# Mutating an antibody Fv against a DnaD domain-containing protein

The surface this antibody covers on its target, a DnaD domain-containing protein, is built from helices and adjoining loops. It is largely polar, with acidic side chains, glutamines and a lysine lying alongside an exposed tyrosine.

Target sequence: MTEDERKIITYVREVSTAQLVQELSDGKLLGTDLRAIGKLRLYRLPEEVKNVLLYCAKCKMSKHINYRDVYKIAARWNRLRVQTAEEAFELAKQEGCFQQQK

Starting Fv: VH: QVQLVQSGAEVKKPGASVKVSCKAFGYNFEVNAMHWVRQAPGQGLEWVGWIIPVLDKTKYAQKFQGRVTMTRDTSISTAYMELSRLRSDDTAVYYCARLEVFSGKEPVAVWGQGTMVTVSS VL: DIQMTQSPSSVSASVGDRVTIACRASQDIYDNLNWYQQRPGKAPQLLIYAASNLQSGVPSRFSGSGSGTDFTLTINSLQPEDFATYYCQQDLNLPLTFGGGTKLEIK

Backbone model:
């Protein structure tokens, strides 16, 4: 686990989902963001796990993940019983998140 | 107690640079954004920019783009704002602030004491 | 950028008076409007958040109203400690933007 990866895990573990989406979007939660947060509650994942998914969607890592992709991944991770930001981070790499092309 | 303590007053000549520090106490500095706001003498408040310390993620107001750099040292819970190519109209008190306003919850709004930066010939 | 227009720029009033300060946003900001008080030589302090919610420790004589683009701060029964400058501020989007301020002076 690199220093940069540890920093991301620190962030997603310590902030609320609302704070994370707002800060990464440079604004208050409106429209699709509010809908996405509400829908993610249906998947029964820990907040820090949901935050890893939302970080991927908002930070536009090398693989582009939109909210539709987030819901699909959330469903899979719920079935896998993903419980920690660390577990989620490693699985997110398999989904193409955090994969730098440069 | 949440507290922000800023570096002391600075006097600079036009063309110079200034670096103001803001040390945070009593909360998790790394994951909470730090804002910088300035106020020229007798004038209103003007947002300069912000940084999310753990991510080193910044955004600056357009008028400062290219002249301001916000950084931090997480090991000492300190944020920095550097403003270059100073002009006389950059004379102001510079504040750091932790500003968290979230729907449905009472927000956190904590300001440093301010740092006077005077730019004169 | 969202511009905030504040009026009046100053007002003279006596202890016990009721004062109303207006703030207008250049676009719909819903309820994303904060009010700050700044005493001379001090940092700003939050009074009202989300247009109408009183910050902890702020006296009940302060109130905020409005939504959309038009907002009002009201101070009922003015006290000596209320003579300060007041700023509205939107937090819907970055950059955060402030009104020009209203200086409240003792008559």
């Amino acid at each position: 686990m690199t220093e940069d990866e540890r920093k991301i895990i620190t962030y997603v573990r310590e902030v609320s989902t609302a704070q994370l989406v707002q800060e990464l979007s440079d604004g208050k939660l409106l429209g699709t963001d509010l809908r996405a947060i509400g829908k993610l509650r249906l998947y029964r994942l820990p907040e820090e796990v949901k935050n890893v998914l939302l970080y991927c969607a908002k930070c536009k890592m090398s693989k582009h993940i939109n909210y539709r992709d987030v819901y699909k991944i959330a469903a899979r991770w719920n079935r896998l019983r993903v419980q920690t930001a660390e577990e989620a981070f490693e699985l997110a790499k398999q989904e193409g998140c955090f994969q730098q092309q440069k | 107690q949440v507290q922000l303590v800023q570096s002391g007053a600075e006097v600079k000549k036009p063309g110079a640079s200034v670096k103001v520090s803001c040390k945070a106490f009593g909360y998790n500095f790394e994951v909470n954004a730090m804002h910088w706001v300035r106020q020229a003498p007798g004038q209103g408040l003007e947002w300069v920019g912000w940084i999310i310390p753990v991510l080193d993620k910044t955004k600056y107001a357009q008028k400062f783009q290219g002249r301001v750099t916000m950084t931090r040292d997480t090991s000492i819970s300190t944020a920095y704002m550097e403003l270059s190519r100073l002009r006389s109209d950059d004379t102001a008190v510079y504040y750091c602030a932790r500003l968290e306003v979230f729907s449905g919850k009472e927000p956190v709004a904590v300001w440093g004491q301010g740092t006077m930066v005077t730019v004169s010939s | 950028d969202i511009q905030m227009t504040q009026s009046p720029s100053s007002v003279s009033a006596s202890v016990g008076d009721r004062v109303t300060i207006a703030c207008r946003a250049s676009q719909d900001i819903y309820d994303n409007l904060n009010w700050y008080q700044q005493r001379p030589g001090k940092a700003p302090q939050l009074l009202i958040y989300a247009a109408s919610n009183l910050q902890s420790g702020v006296p009940s004589r302060f109130s905020g109203s409005g939504s959309g683009t038009d907002f009002t701060l009201t101070i009922n029964s003015l006290q000596p400690e209320d003579f300060a400058t007041y700023y509205c501020q939107q937090d819907l989007n970055l950059p955060l933007t402030f009104g020009g301020g209203t200086k409240l002076e003792i008559k």

Antibody residues carry the prefix H: for the heavy chain or L: for the light chain, and target residues have no prefix. Numbering is sequential along each chain. Every structure here is modelled, and every verdict on binding is a prediction drawn from that model rather than a measurement.

At the start, H:Val31 in CDR-H1 rests against Thr10, Tyr11 and Glu14. In CDR-H2, H:Trp50 and H:Ile52 cover Glu23, H:Val54 meets Lys7 and Tyr11, H:Leu55 also meets Tyr11, and H:Lys59 reaches Asp26. H:Phe102 in CDR-H3 lies across Gln19 and Gln22. Each step is compared with the parent sequence, meaning the best design so far.

## Step 1: H:Val101→Tyr

H:Val101→Tyr is predicted to leave the stability of the complex essentially unchanged. The valine in CDR-H3 has no lasting contact with the target, while the tyrosine hydrogen-bonds to Gln19 through its backbone. The ring itself finds no partner, which may be why the extra bulk brings nothing. The parent sequence is kept.

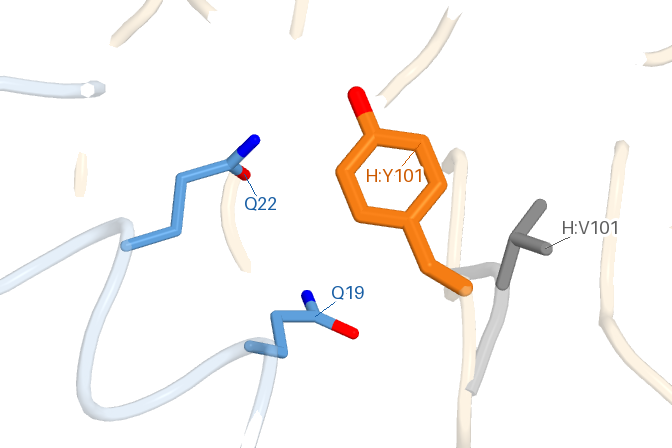
H:Val101→Tyr near Gln19 and Gln22, with the old side chain overlaid in gray, the new one in orange and target residues in blue. Dashes in these pictures mark polar contacts in a single prediction; the description keeps to bonds found in a majority of the models.

## Step 2: H:Val31→Ile/H:Trp50→His/L:Leu94→Arg

The H:Val31→Ile/H:Trp50→His/L:Leu94→Arg variant is expected to bind worse, and it is dropped. In the parent sequence, H:Val31 sits against Thr10, Tyr11 and Glu14, H:Trp50 covers Glu23, and L:Leu94 has no regular partner. The variant cannot be placed reliably on the target, so its contacts offer no explanation.

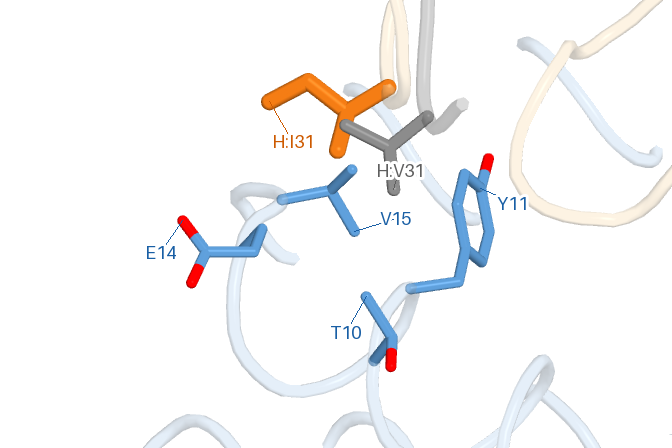
H:Val31→Ile beside Thr10, Tyr11, Glu14 and Val15.

## Step 3: L:Asp91→Tyr

Our model suggests that L:Asp91→Tyr greatly enhances recognition of the target. The aspartate in CDR-L3 makes no persistent contact, whereas the tyrosine's backbone hydrogen-bonds to Gln22. Elsewhere, H:Lys57 gains hydrogen bonds to the backbone of Glu23 and Leu24.

Since the bond to Gln22 needs no ring, the benefit may come from removing a negative charge and letting the loop settle against an acidic surface. This variant becomes the parent sequence.

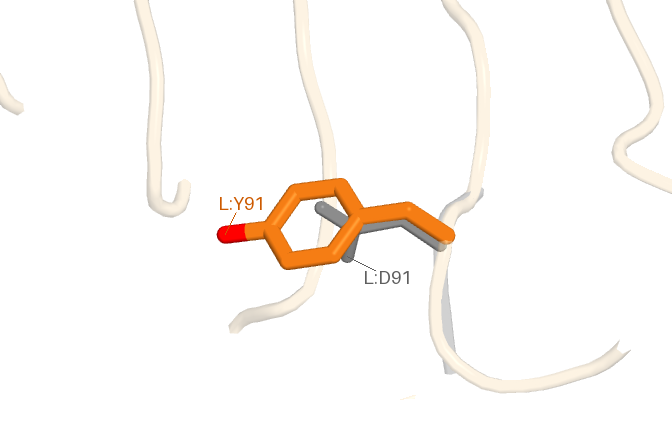
L:Asp91→Tyr, with the old binder laid onto the new pose and no target residue near enough to be drawn.

## Step 4: H:Leu99→Val/L:Tyr91→Asn/L:Leu94→Ser

Relative to the parent sequence, H:Leu99→Val/L:Tyr91→Asn/L:Leu94→Ser makes the predicted interaction stronger. L:Ser94 keeps the leucine's packing and backbone pairing with Gly27, and its hydroxyl adds a hydrogen bond to the backbone of Asp26. L:Asn91 preserves the backbone bond to Gln22, so the ring appears dispensable. H:Val99, like the leucine, only grazes Gln19.

Farther away, H:Trp50 now meets Gln22, H:Glu100 bonds to Ser16, and H:Lys105 bonds to the backbone of Glu14. A small polar residue plausibly suits the target's exposed loop, but no single mutation can be credited. All three are carried forward.

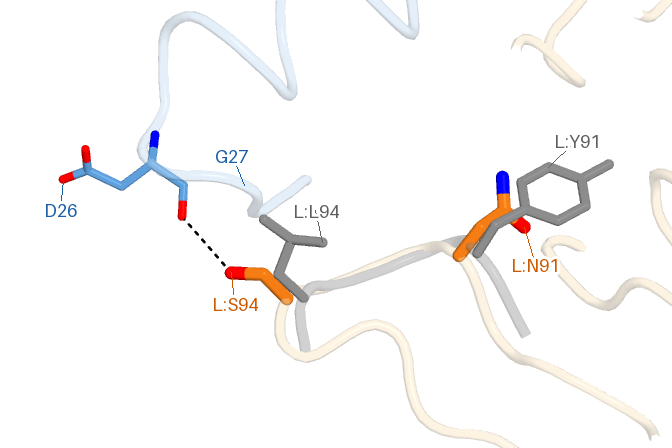
L:Leu94→Ser and L:Tyr91→Asn, shown with Asp26 and Gly27.

## Step 5: H:Asn32→His

H:Asn32→His is predicted to stabilize the complex. The asparagine in CDR-H1 hardly reaches Glu14, but histidine both lies against it and hydrogen-bonds to it. H:Asn28 also gains packing and a hydrogen bond there, and H:Lys105 meets Val15.

The larger ring seems to bring a donor within reach of the carboxylate. This apparently outweighs the loss of H:Glu100's contacts with Ser16 and Gln19 and of H:Lys105's bond to the Glu14 backbone. The histidine joins the parent sequence.

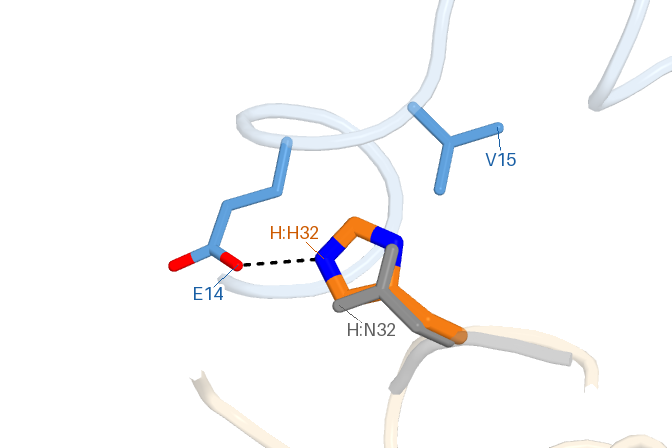
H:Asn32→His beside Glu14 and Val15.

## Step 6: H:Lys57→Asn

The H:Lys57→Asn variant is expected to bind about equally well. The lysine hydrogen-bonds to the backbone of Glu23 and Leu24 at the end of a helix, and the shorter asparagine loses touch. Those bonds may be worth little more than the bonds to water that replace them. The lysine stays.

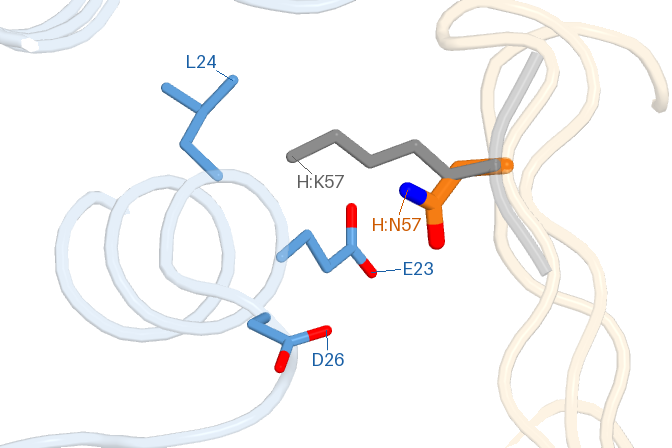
H:Lys57→Asn near Glu23, Leu24 and Asp26.

## Step 7: L:Leu92→Met

Our model suggests that L:Leu92→Met has little effect on recognition. Both residues rest on Leu29 and use their backbone to bond with Gln22 and the Leu29 backbone. Methionine also reaches Leu30, without evident benefit, so the main chain may do most of the work here. The mutation is not retained.

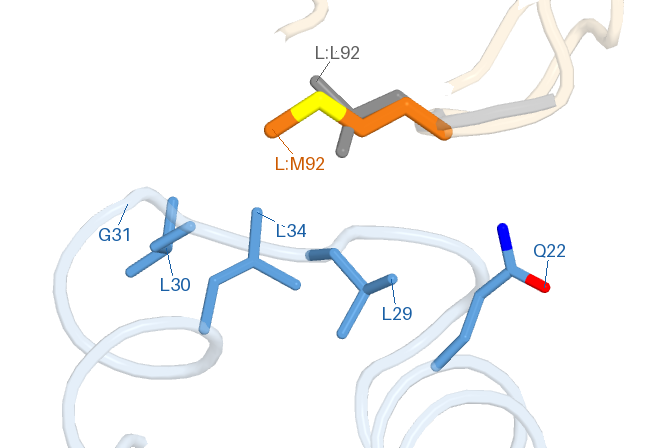
L:Leu92→Met among Gln22, Leu29, Leu30, Gly31 and Leu34.

## Step 8: H:Lys59→Asn

H:Lys59→Asn makes the modelled interaction neither stronger nor weaker. The lysine's salt bridge with Asp26 gives way to a hydrogen bond to that residue's backbone. Meanwhile, H:Lys57 takes up a salt bridge with Asp26, which probably compensates. The parent sequence is unchanged.

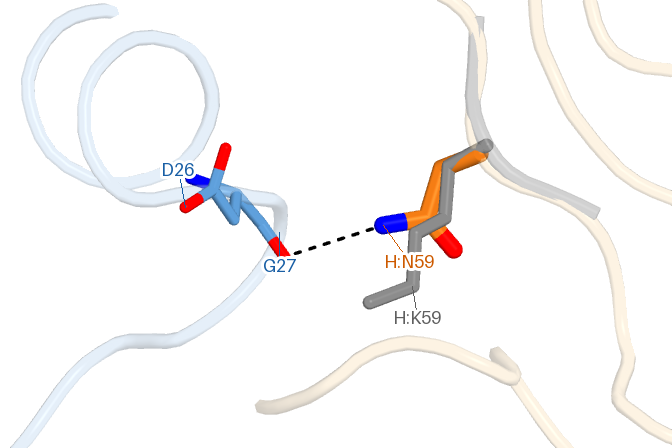
H:Lys59→Asn beside Asp26 and Gly27.

## Step 9: H:His32→Asn/H:Ala33→Ser/L:Asn93→Ser

H:His32→Asn/H:Ala33→Ser/L:Asn93→Ser is predicted to destabilize the complex severely. H:Asn32 merely brushes Glu14 and Val15, H:Asn28 loses its hold on Glu14, and H:Lys105 stops packing there. H:Ser33 gains a hydrogen bond to Glu23, H:Glu100 returns to Ser16 and Gln19, and L:Ser93 keeps the asparagine's contacts.

Given step 5, losing the histidine probably accounts for part of the decline. The variant is discarded.

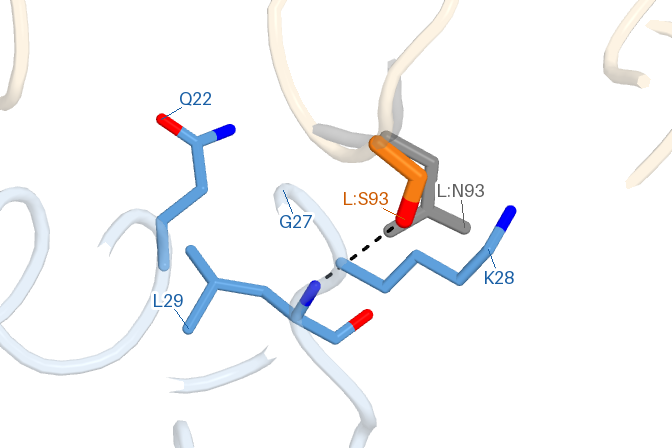
L:Asn93→Ser with Gln22, Gly27, Lys28 and Leu29.

## Step 10: H:Asn28→Asp/H:His32→Asn/H:Gly104→Glu

The H:Asn28→Asp/H:His32→Asn/H:Gly104→Glu variant is expected to bind far worse. Both CDR-H1 positions give up their hydrogen bonds to Glu14. H:Glu104 finds no partner where the glycine skims Glu47, and H:Phe102 lifts off Gln19 and Gln22. New negative charges near Glu14 and Glu47 may add repulsion to the cost of removing the histidine. None of these mutations is kept.

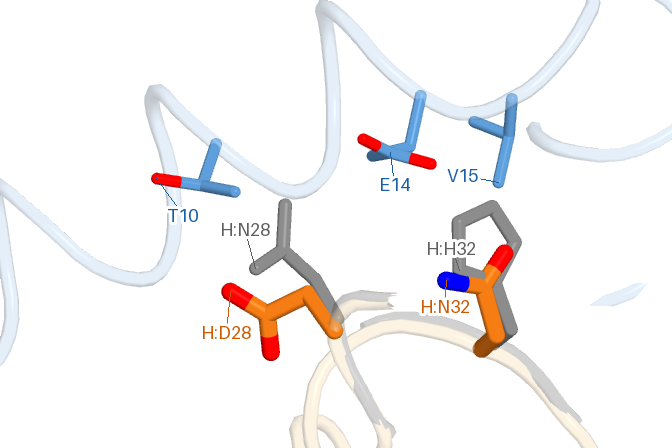
H:Asn28→Asp and H:His32→Asn near Thr10, Glu14 and Val15.

## Step 11: H:Trp50→Gln/H:Ile52→Arg/H:Glu100→His

Our model suggests that H:Trp50→Gln/H:Ile52→Arg/H:Glu100→His strongly hinders recognition. The tryptophan spans Gln22, Glu23 and Gly27, and glutamine holds none of them. H:Arg52 stays on Glu23 and adds a salt bridge with Asp26, while H:His100 remains marginal. Packing of H:Val31 on Glu14 and H:Leu55 on Tyr11 disappears, as does L:Leu92's backbone bond with Leu29.

A new charge pair seemingly cannot make up for so much lost fit, though the mutations are not tested separately. The parent sequence stands.

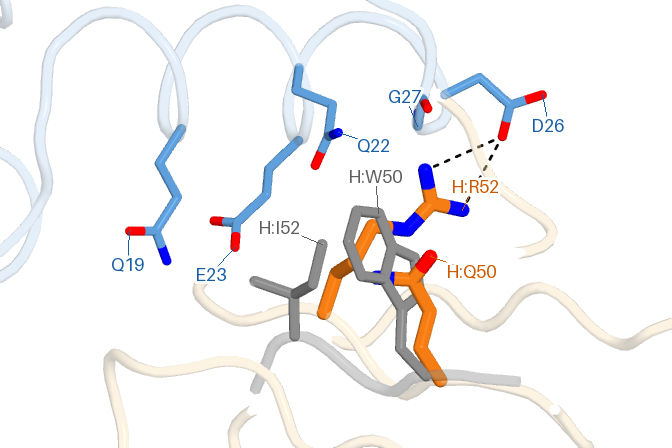
H:Ile52→Arg and H:Trp50→Gln with Gln19, Gln22, Glu23, Asp26 and Gly27.

## Step 12: L:Asn93→Ser

On its own, L:Asn93→Ser leaves the predicted interaction about as strong as before. Either side chain lies against Lys28 and hydrogen-bonds to the Leu29 backbone, and the variant adds a bond from the L:Ser94 backbone to Lys28. This points to the heavy-chain mutations as the likely trouble in step 9. The asparagine stays.

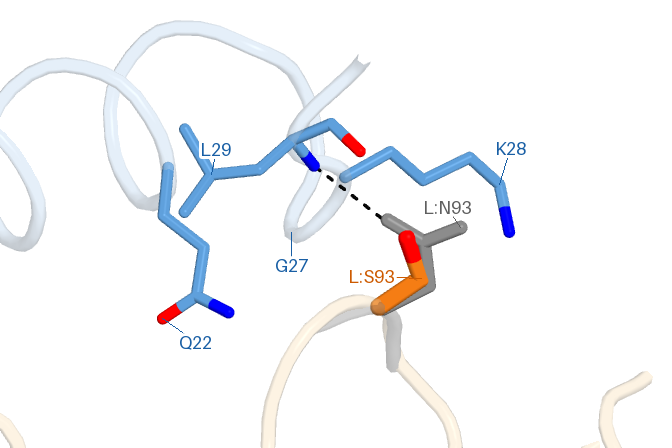
L:Asn93→Ser beside Gln22, Gly27, Lys28 and Leu29.

## Step 13: H:Glu30→Arg

H:Glu30→Arg sharply destabilizes the modelled complex. The glutamate lies against Lys7 and forms a salt bridge with it. Arginine pairs with Glu14 instead, and the antibody shifts on the target. H:Asn28 loses Glu14 and H:Val31 leaves Thr10, although the backbones of H:Val31 and H:Ala33 gain bonds to Gln19 and Glu23, respectively.

The original charge pair may help hold CDR-H1 in register. The glutamate is retained.

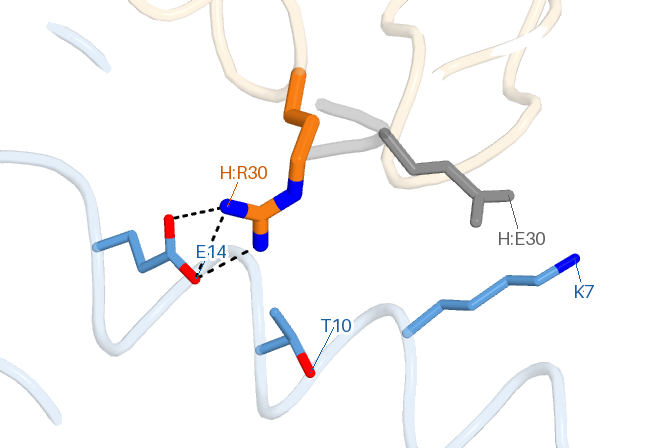
H:Glu30→Arg with Lys7, Thr10 and Glu14.

## Step 14: H:Val54→Trp/H:Lys57→Asn/H:Lys59→Tyr

The H:Val54→Trp/H:Lys57→Asn/H:Lys59→Tyr variant is expected to bind worse. H:Trp54 extends the valine's contacts with Lys7 and Tyr11 to Ile8 and Tyr55. However, H:Asn57 loses the bonds to the target backbone, and H:Tyr59 touches Asp26 without a salt bridge. H:Trp50 also leaves Gln22 and Gly27, and H:Leu55 leaves Tyr11.

The bulky rings may displace their neighbours, and unlike in steps 6 and 8, neither lysine remains to pair with Asp26. The variant is set aside.

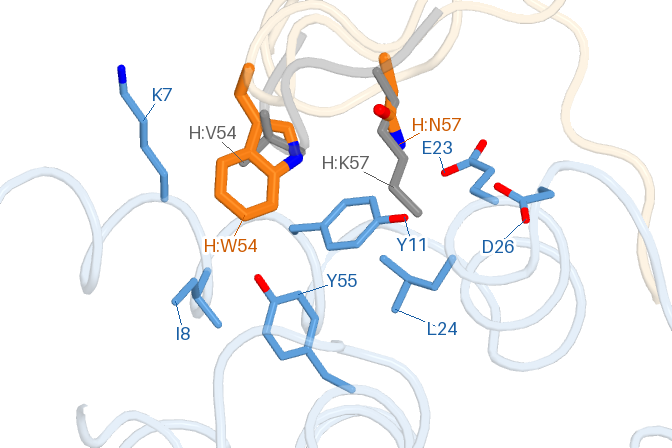
H:Val54→Trp and H:Lys57→Asn with Lys7, Ile8, Tyr11, Glu23, Leu24, Asp26 and Tyr55.

## Step 15: H:Glu30→Gln/H:His32→Ile/H:Gly104→His

Our model suggests that H:Glu30→Gln/H:His32→Ile/H:Gly104→His greatly impairs recognition. H:Gln30 lets go of Lys7, and H:Ile32, whose side chain cannot hydrogen-bond, lets go of Glu14. The antibody moves, separating H:Asn28 from Glu14 and H:Val31 from Tyr11. H:His104 meets Ser16 and bonds to Glu47, but this apparently cannot offset the loosening of CDR-H1. The parent sequence is kept.

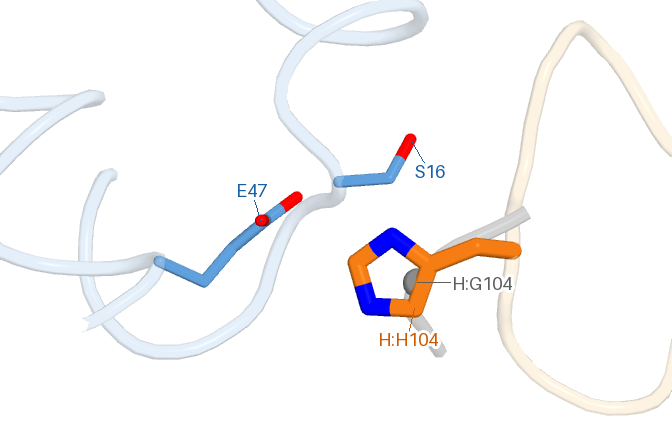
H:Gly104→His near Ser16 and Glu47.

## Step 16: H:Ala33→Val

Relative to the parent sequence, H:Ala33→Val makes the computed interaction neither stronger nor weaker. Alanine scarcely reaches Glu23, while valine sits against it. Extra nonpolar surface beside a charged residue probably earns little, and the alanine remains.

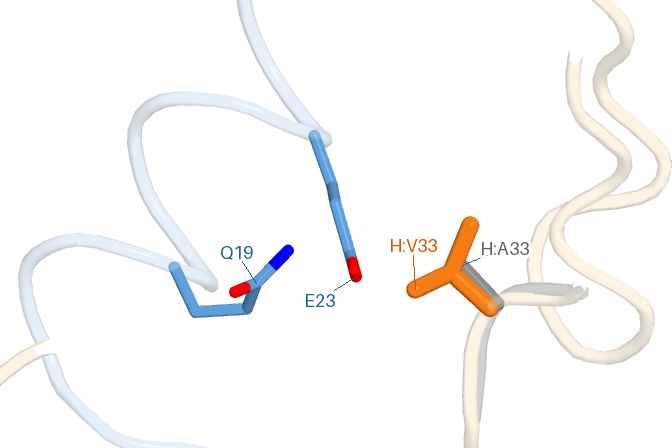
H:Ala33→Val beside Gln19 and Glu23.

## Step 17: H:Ala33→Arg/H:Phe102→Ile/L:Ser94→Asn

H:Ala33→Arg/H:Phe102→Ile/L:Ser94→Asn is predicted to destabilize the complex greatly. H:Arg33 gains a hydrogen bond to Gln22 and a salt bridge with Glu23, yet H:Leu55 loses Glu23 and H:Asn28 loses Glu14. H:Ile102 still covers Ala18, Gln19 and Gln22 but misses Leu29, and L:Asn94 reproduces the serine's contacts.

Crowding by the arginine, the shorter reach of the isoleucine, or both could be responsible. The variant is dropped.

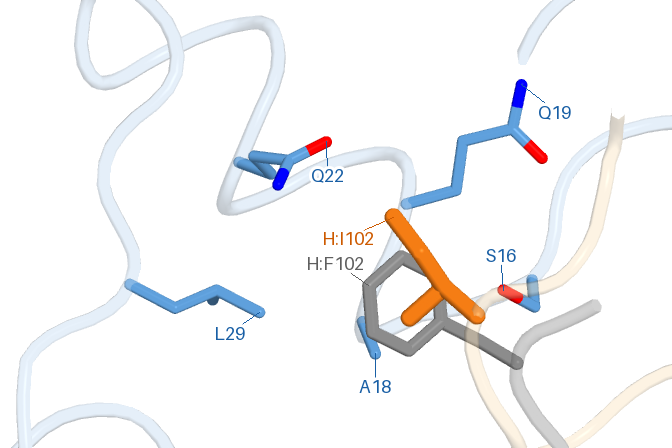
H:Phe102→Ile among Ser16, Ala18, Gln19, Gln22 and Leu29.

## Step 18: H:Asn28→Lys/H:Glu100→His/L:Leu92→Ile

The H:Asn28→Lys/H:Glu100→His/L:Leu92→Ile variant is expected to bind far worse, and it is not adopted. H:Lys28 trades a hydrogen bond to Glu14 for a salt bridge and also meets Thr10. H:His100 rests on Gln19 and bonds to Gln22, where the glutamate makes only glancing contact with the target. L:Ile92 keeps the leucine's interactions. These contacts look favorable and do not explain the result.

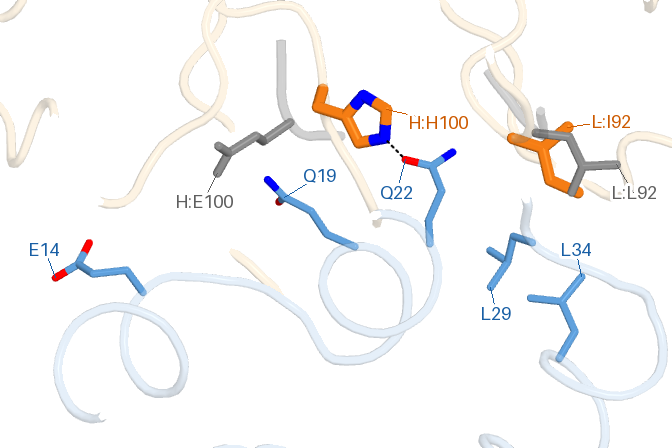
L:Leu92→Ile and H:Glu100→His with Glu14, Gln19, Gln22, Leu29 and Leu34.

## The resulting design

The best design overall is the one from step 5, which is predicted to bind far better than the start and has a confidently modelled interface. It differs from the start by H:Asn32→His/H:Leu99→Val/L:Asp91→Asn/L:Leu94→Ser.

Final Fv: VH: QVQLVQSGAEVKKPGASVKVSCKAFGYNFEVHAMHWVRQAPGQGLEWVGWIIPVLDKTKYAQKFQGRVTMTRDTSISTAYMELSRLRSDDTAVYYCARVEVFSGKEPVAVWGQGTMVTVSS VL: DIQMTQSPSSVSASVGDRVTIACRASQDIYDNLNWYQQRPGKAPQLLIYAASNLQSGVPSRFSGSGSGTDFTLTINSLQPEDFATYYCQQNLNSPLTFGGGTKLEIK

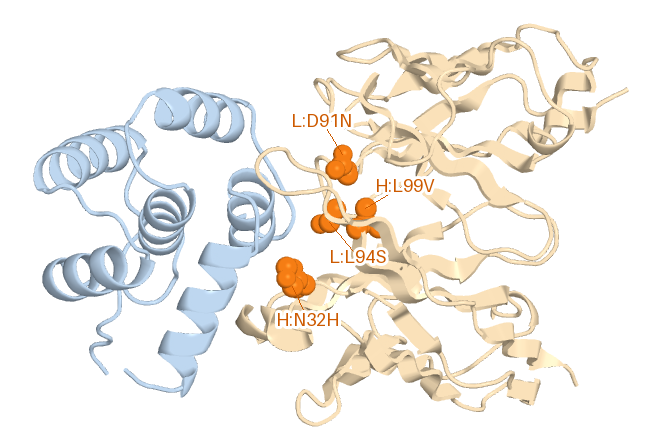
The whole final complex, with the target in pale blue, the binder in pale orange and side chains that differ from the start as orange spheres.

## What this target wants from a binder

Along the helix from Lys7 to Glu14, the predictions favor an acidic H:Glu30 opposite Lys7, compact nonpolar residues around Tyr11 (H:Val31, H:Val54 and H:Leu55), and the hydrogen-bond donors H:Asn28 and H:His32 at Glu14. Single mutations support H:Glu30 and H:His32 directly. Over the helix carrying Gln19, Gln22 and Glu23, the best models keep the broad rings of H:Trp50 and H:Phe102, although both are changed only in combination with other mutations.

At Gln22 and the loop from Asp26 to Leu29, the predictions favor a CDR-L3 that bonds largely through its backbone, with an uncharged residue such as L:Asn91 and a small polar one such as L:Ser94. A lysine within reach of Asp26 also appears useful, and either H:Lys57 or H:Lys59 can supply it. Modest changes at H:Ala33, L:Leu92 and L:Asn93 are tolerated.

The predictions argue against reversing the charge facing Lys7, stripping donors from Glu14, or placing aspartate at light-chain position 91. They also call for caution with long basic side chains: the variants that introduce one to form a salt bridge with Glu14, Glu23 or Asp26 all fare much worse in the model, usually while losing contacts elsewhere.